Student: An arginine on a target loop sits between glutamates of the antibody, with the light chain gripping its backbone. The target is a DUF424 family protein from the DPANN group, possibly one domain of it: MVAVADKELIGKKFKFRNTDFFVNPRFYKGRSASEKEIIVLLKSAVSMNLVGAKSVACGKSSGAISDENILMISKKVPHAQAIVMQI

The starting antibody Fv is: VH: EVKLEESGGGLVQPGGSMKLSCAASGFPFRLYPIDWVRQSPEKGLEWVAEIESAALKYAIHYAESVKGRFTVSRDDSKSSVYLQMNSLRAEDTGIYYCSGGYGEYWGQGTLVTVSA VL: QVVLTQSPGIMSASPGEKVTITCSASSSVNSIYWFQQKPGTSPKLWIYSTDELDSGVPARFRGSGSGTSYSLTISRMEAEDAATYYCQQTSYYPYTFGGGTKLEIK

Structure prediction before any mutation:
Amino acid sequence: MVAVADKELIGKKFKFRNTDFFVNPRFYKGRSASEKEIIVLLKSAVSMNLVGAKSVACGKSSGAISDENILMISKKVPHAQAIVMQI
Amino acid sequence: EVKLEESGGGLVQPGGSMKLSCAASGFPFRLYPIDWVRQSPEKGLEWVAEIESAALKYAIHYAESVKGRFTVSRDDSKSSVYLQMNSLRAEDTGIYYCSGGYGEYWGQGTLVTVSA
Amino acid sequence: QVVLTQSPGIMSASPGEKVTITCSASSSVNSIYWFQQKPGTSPKLWIYSTDELDSGVPARFRGSGSGTSYSLTISRMEAEDAATYYCQQTSYYPYTFGGGTKLEIK
Repeated sequence: MVAVADKELIGKKFKFRNTDFFVNPRFYKGRSASEKEIIVLLKSAVSMNLVGAKSVACGKSSGAISDENILMISKKVPHAQAIVMQI
Repeated sequence: EVKLEESGGGLVQPGGSMKLSCAASGFPFRLYPIDWVRQSPEKGLEWVAEIESAALKYAIHYAESVKGRFTVSRDDSKSSVYLQMNSLRAEDTGIYYCSGGYGEYWGQGTLVTVSA
Repeated sequence: QVVLTQSPGIMSASPGEKVTITCSASSSVNSIYWFQQKPGTSPKLWIYSTDELDSGVPARFRGSGSGTSYSLTISRMEAEDAATYYCQQTSYYPYTFGGGTKLEIK
């Protein structure tokens, strides 16, 4: 599992319909990385969980994320999840 | 700039049919659910239907008052959503809006009048 | 379904007065949206997620509440604030709106 969040979103909570979405620092926090580093990491990932416009854009650039993987959890914040199939 | 534009309203007799269209531009239409909302003096604002994005498998939900009579659909390639209205009743009269971006964007509305 | 009851239905306020509009839910909801509508125009998103002002909304507006009790407050009424305000819940289908509060300037 590779978890990536836009830095400014870490620790924020979004009310989404009848639930809350928490950008949990324990789940998403790690070292800072460039977009290029993140794309390389995502190309070899078995699964991913991405929050924010920059992080989701990296997922799209890696080839693992398309529009059907993207759920808007607020007016402007996307969340994407994928499991890479081995076929 | 962002634009939502409803069309297809007009005068129709009870029991008749009508199809509304909503064309969108200027925002990532395919990532959001799209809702139909109507407004009348008697009922105020009333949610009618929602069609989800591809992420939620285009799931559809209807208000109880329109189930079985109305059908919503979307065409992401045309950035458009449609509302097919059948077996129309006087209480369906109102201004019909399409809404996107979780309420951020609304069209100007199209008037539907159901009258004998 | 969740019924939203707005109070008052109509009110007037002088410039500079504090205004409070309430939205009461028949059962608990996660958050409330507020819309402003002026005659001849479409509803406009004003406050989302209970307390977040939409872009361009003056800082004199405030949203608050939780559970079944929510409010929209204007710290100092201005003439341009005269409009009808609607609350909405999207926690449970069917989505529902309040009946509206018509706010007039004295």

How should I read the residues?

Tutor: Numbering runs sequentially along each chain. HC and LC mark the antibody's heavy and light chains; unmarked residues, like that arginine, R17, are the target's. Every structure and binding outcome here is computed, not measured.

Student: HC E50, in CDR-H2, forms a salt bridge with R17. What does HC E50->K do?

Tutor: It is predicted to impair binding severely, leaving no reliable pose. Lysine probably turns an attraction to R17 into repulsion.

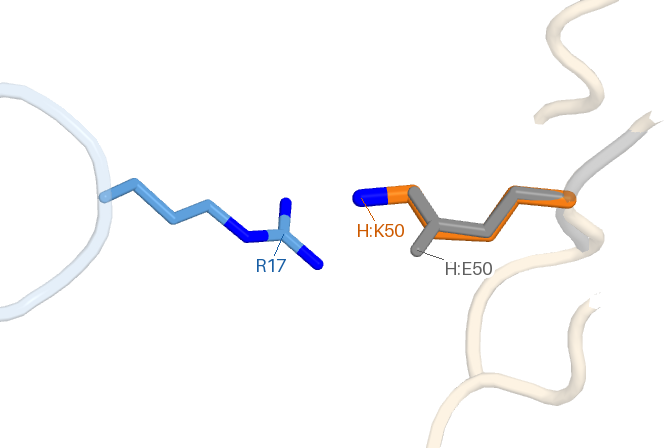
HC E50->K beside R17, overlaid on the parent's pose, with the old side chain gray, the new one orange and target residues blue. Only one of the repeated predictions is pictured each time, with dashes for its possible hydrogen bonds; the discussion ignores those that don't recur across predictions.

Student: HC L31, in CDR-H1, rests against D67, I70 and M72. How about HC L31->H?

Tutor: Predicted binding is greatly impaired, and the complex becomes uncertain. A polar ring likely suits the greasy I70 and M72 less well than leucine does.

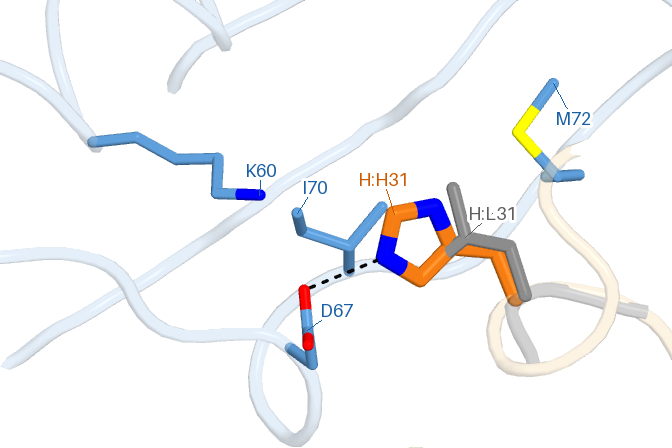
HC L31->H with K60, D67, I70 and M72.

Student: In CDR-L3, LC S91 hydrogen-bonds to the R17 backbone and touches N18. And LC S91->D?

Tutor: This edit is predicted to impair binding sharply, with no dependable placement. Despite the arginine nearby, a larger, charged group may fit poorly against the loop's backbone.

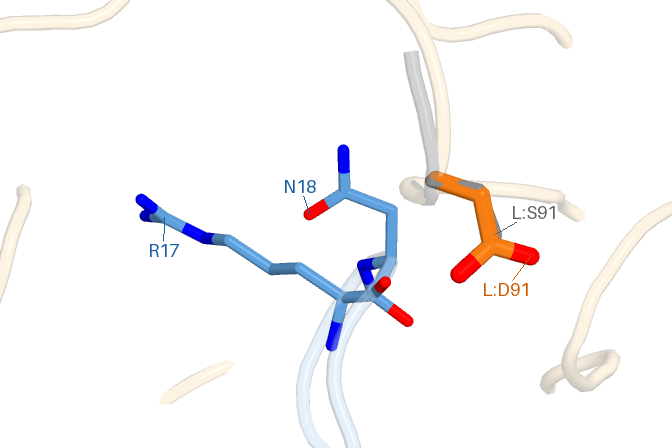
LC S91->D with R17 and N18.

Student: HC A54, in CDR-H2, lies against the helix residue E68. What about HC A54->K?

Tutor: Predicted binding is essentially unchanged, so the parent sequence stays. The lysine touches E68, as HC A55 now does, but forms no salt bridge. Opposite charges need not pair.

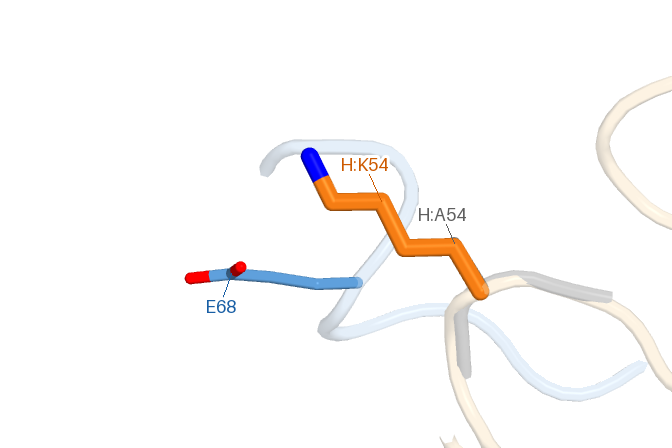
HC A54->K beside E68.

Student: HC Y102, in CDR-H3, contacts F16, M72 and S74 and hydrogen-bonds to the M72 backbone. What follows from HC Y102->T?

Tutor: The models predict heavily impaired binding and give no trustworthy pose. Threonine keeps a hydroxyl but presumably lacks the reach and broad ring to cover these strand residues.

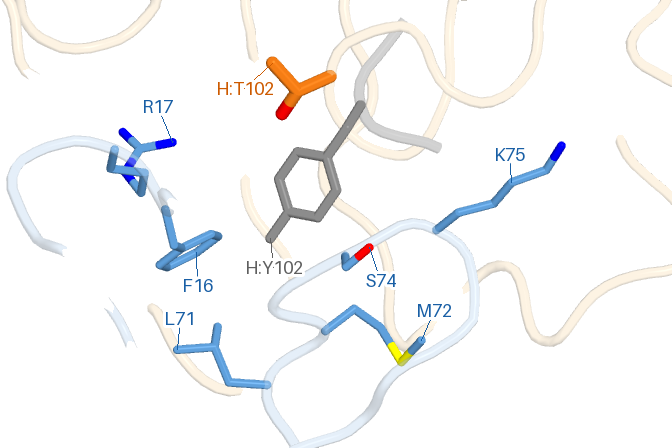
HC Y102->T with F16, R17, L71, M72, S74 and K75.

Student: LC T90, in CDR-L3, only grazes R17. Does LC T90->N matter?

Tutor: It is predicted to improve binding, and this design becomes the parent sequence. Asparagine also just brushes R17, while LC N30 loses its packing there. The contacts don't explain the gain.

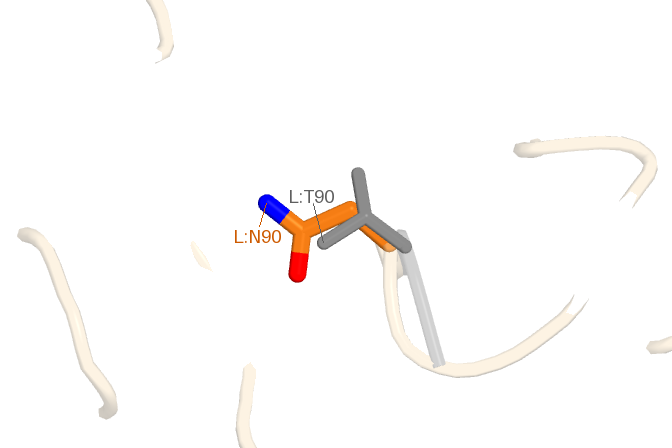
LC T90->N, with no target residue near enough to draw.

Student: In the same loop, LC Y92 leans on N18 and LC Y95 hydrogen-bonds to R17. What of LC Y92->R/LC Y95->R?

Tutor: Together they are predicted to impair binding. LC R92 finds no lasting partner, and LC R95 puts positive charge near R17. The heavy chain gains some contacts but loses packing on M72 and K75. Repulsion is plausible, though neither edit is isolated.

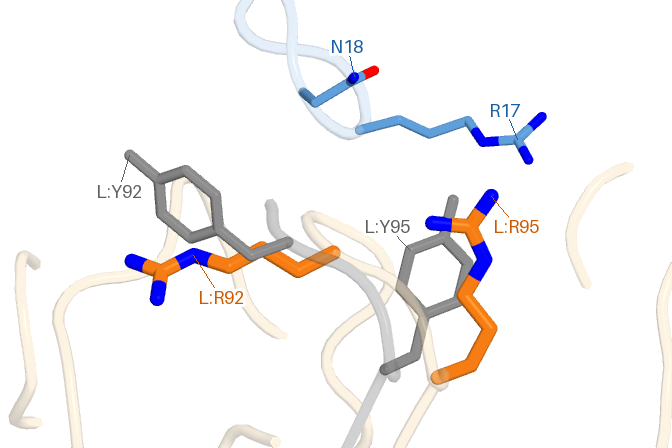
LC Y92->R/LC Y95->R with R17 and N18.

Student: HC P33, in CDR-H1, scarcely reaches R17, and LC Y92 still meets N18. How does HC P33->W/LC Y92->F fare?

Tutor: The pair is predicted to impair binding drastically, and no convincing complex emerges. Tryptophan may crowd the site or reshape its loop, but the lost tyrosine hydroxyl could also contribute.

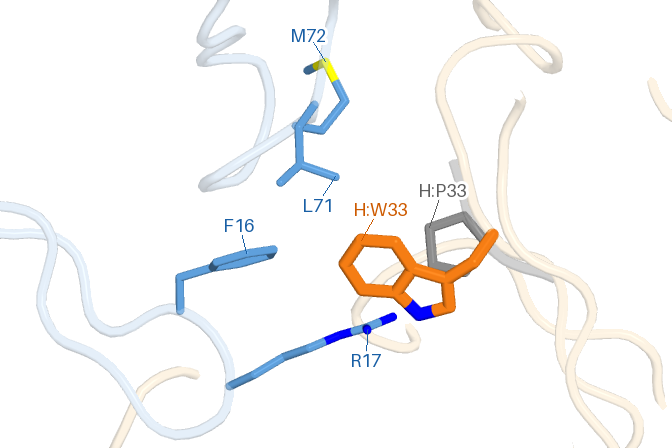
HC P33->W with F16, R17, L71 and M72.

Student: LC N30, in CDR-L1, hydrogen-bonds to D20 and the backbone of R17 and T19, and touches N18. What happens with LC N30->S?

Tutor: Binding is greatly impaired in the prediction, with the pose unresolved. Serine is probably too short, and cannot replace an amide that donates and accepts hydrogen bonds through separate atoms.

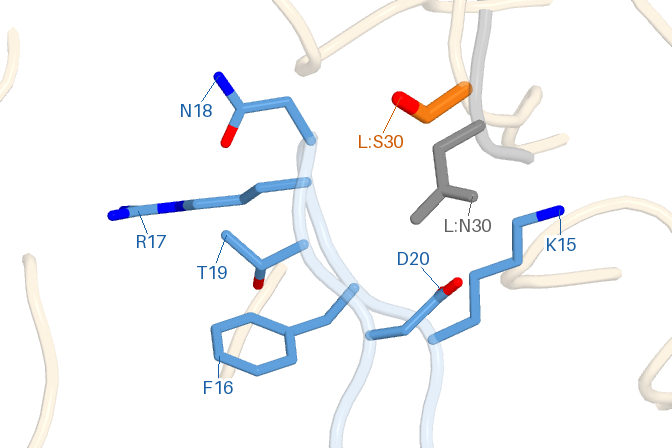
LC N30->S with R17, N18, T19 and D20.

Student: And LC N30->H, facing those same partners?

Tutor: That is also predicted to impair binding, though less severely. Histidine keeps the N18 contact but none of the hydrogen bonds. HC Y102 and LC Y93 gain contacts with R17, while the heavy chain loses some with M72 and K75. Both substitutions suggest the loop needs asparagine's particular geometry.

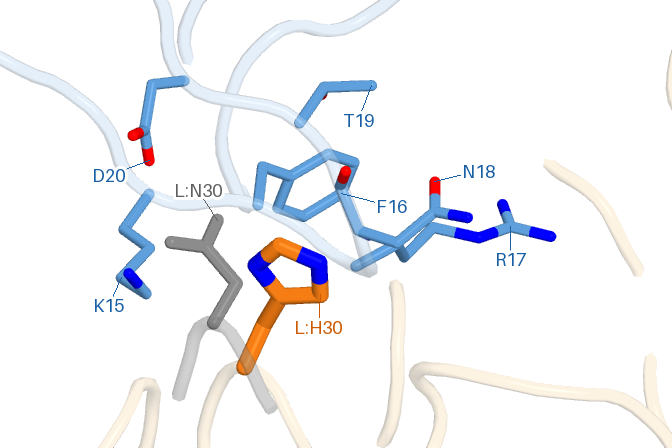
LC N30->H with R17, N18, T19 and D20.

Student: HC L56, in CDR-H2, sits against L71. What does HC L56->Y give?

Tutor: Strongly impaired binding is predicted, without a credible pose. Leucine against leucine is a compact nonpolar match, and tyrosine may be too bulky here.

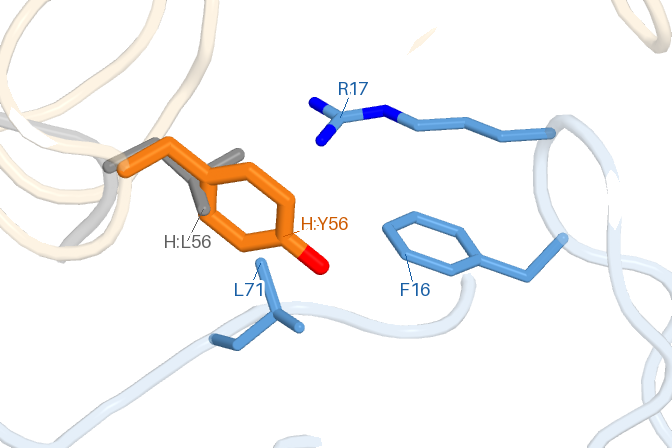
HC L56->Y with F16, R17 and L71.

Student: HC G101, in CDR-H3, hardly touches K75, while the framework residue LC Y48 lies against it. What about HC G101->S/LC Y48->D?

Tutor: The combination is predicted to improve binding, so both edits enter the parent sequence. LC D48 forms a salt bridge with K75, HC E104 loses its own, and HC S101 remains marginal. Aspartate may be better placed to pair with the lysine, but the serine's share cannot be separated.

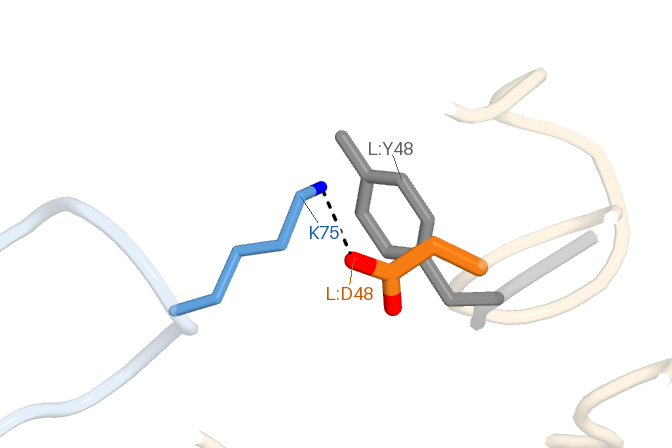
LC Y48->D beside K75.

Student: HC L31 still covers D67, I70 and M72. How about HC L31->W?

Tutor: Tryptophan is predicted to impair binding, although it keeps those contacts and adds a hydrogen bond to D67. The contacts alone don't explain that. Considering histidine too, this patch seems to prefer a flexible aliphatic side chain to a rigid ring.

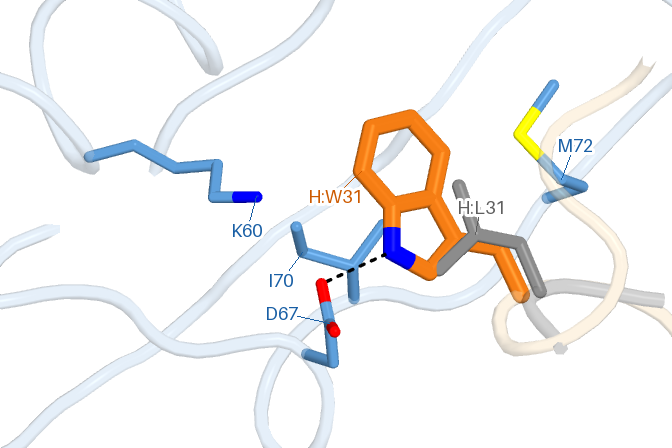
HC L31->W with K60, D67, I70 and M72.

Student: Its neighbor HC Y32 touches M72 and K75 and hydrogen-bonds to the K75 backbone. What does HC Y32->F do?

Tutor: Predicted binding improves, and the edit joins the parent sequence. The ring keeps its packing while the hydrogen bond disappears. Perhaps that bond does not repay the cost of stripping water from the hydroxyl.

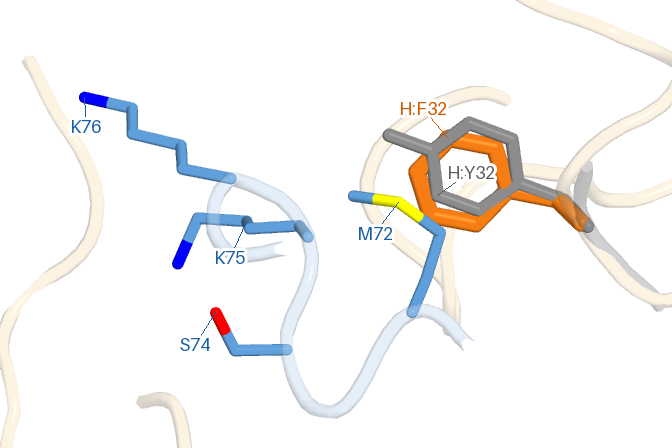
HC Y32->F with M72, S74, K75 and K76.

Student: LC S31, in CDR-L1, touches K15. And LC S31->E?

Tutor: It is predicted to impair binding badly. Glutamate touches K15 without forming a salt bridge. LC N30 trades packing on N18 for K15, and HC E104 regains its bridge to K75. Disturbing LC N30 might matter, but these shifts hardly explain so large a loss.

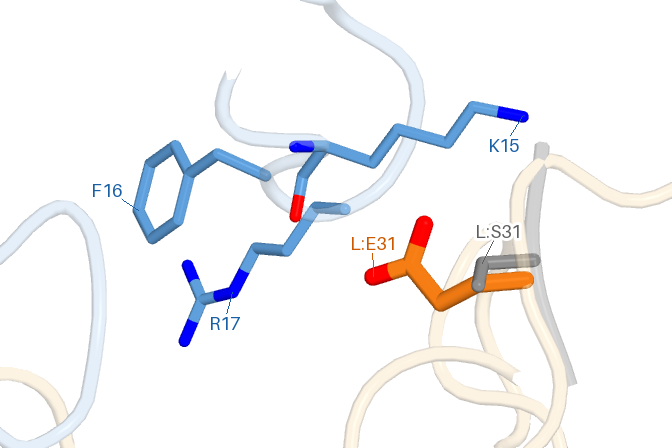
LC S31->E with K15, F16 and R17.

Student: Which design is best overall?

Tutor: The one carrying HC Y32->F/HC G101->S/LC Y48->D/LC T90->N. It is predicted to improve binding greatly over the start, with a confidently modelled interface: VH: EVKLEESGGGLVQPGGSMKLSCAASGFPFRLFPIDWVRQSPEKGLEWVAEIESAALKYAIHYAESVKGRFTVSRDDSKSSVYLQMNSLRAEDTGIYYCSGSYGEYWGQGTLVTVSA VL: QVVLTQSPGIMSASPGEKVTITCSASSSVNSIYWFQQKPGTSPKLWIDSTDELDSGVPARFRGSGSGTSYSLTISRMEAEDAATYYCQQNSYYPYTFGGGTKLEIK

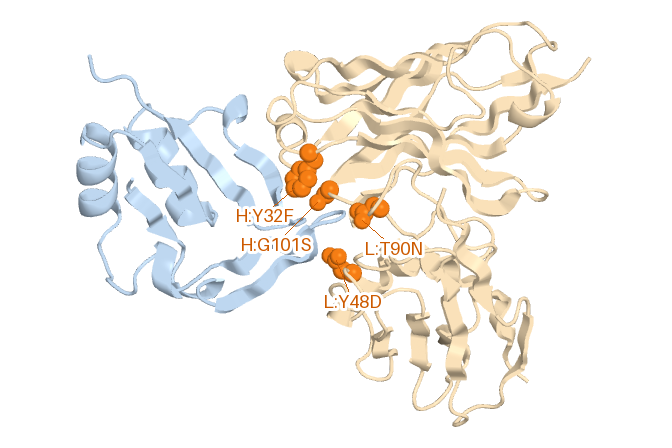
The final complex, target pale blue and binder pale orange, with side chains that differ from the start as orange spheres.

Student: So what does this target want from a binder?

Tutor: The predictions favor acids around R17, at HC E50 and HC E52, with LC Y95 adding a hydrogen bond. The loop from R17 to D20 suits the amide of LC N30, with small, neutral serines at LC S31 and LC S91.

The nonpolar surface of F16, I70, L71 and M72 favors leucines at HC L31 and HC L56 and aromatic rings at HC F32 and HC Y102. K75 pairs with LC D48 and LC D54, and D67 with HC R30. LC N90 is favored for unclear reasons.

The predictions argue against positive charge near R17, rings replacing those leucines, and shortening HC Y102 or LC N30. They also discourage adding an acid merely because a basic residue is nearby.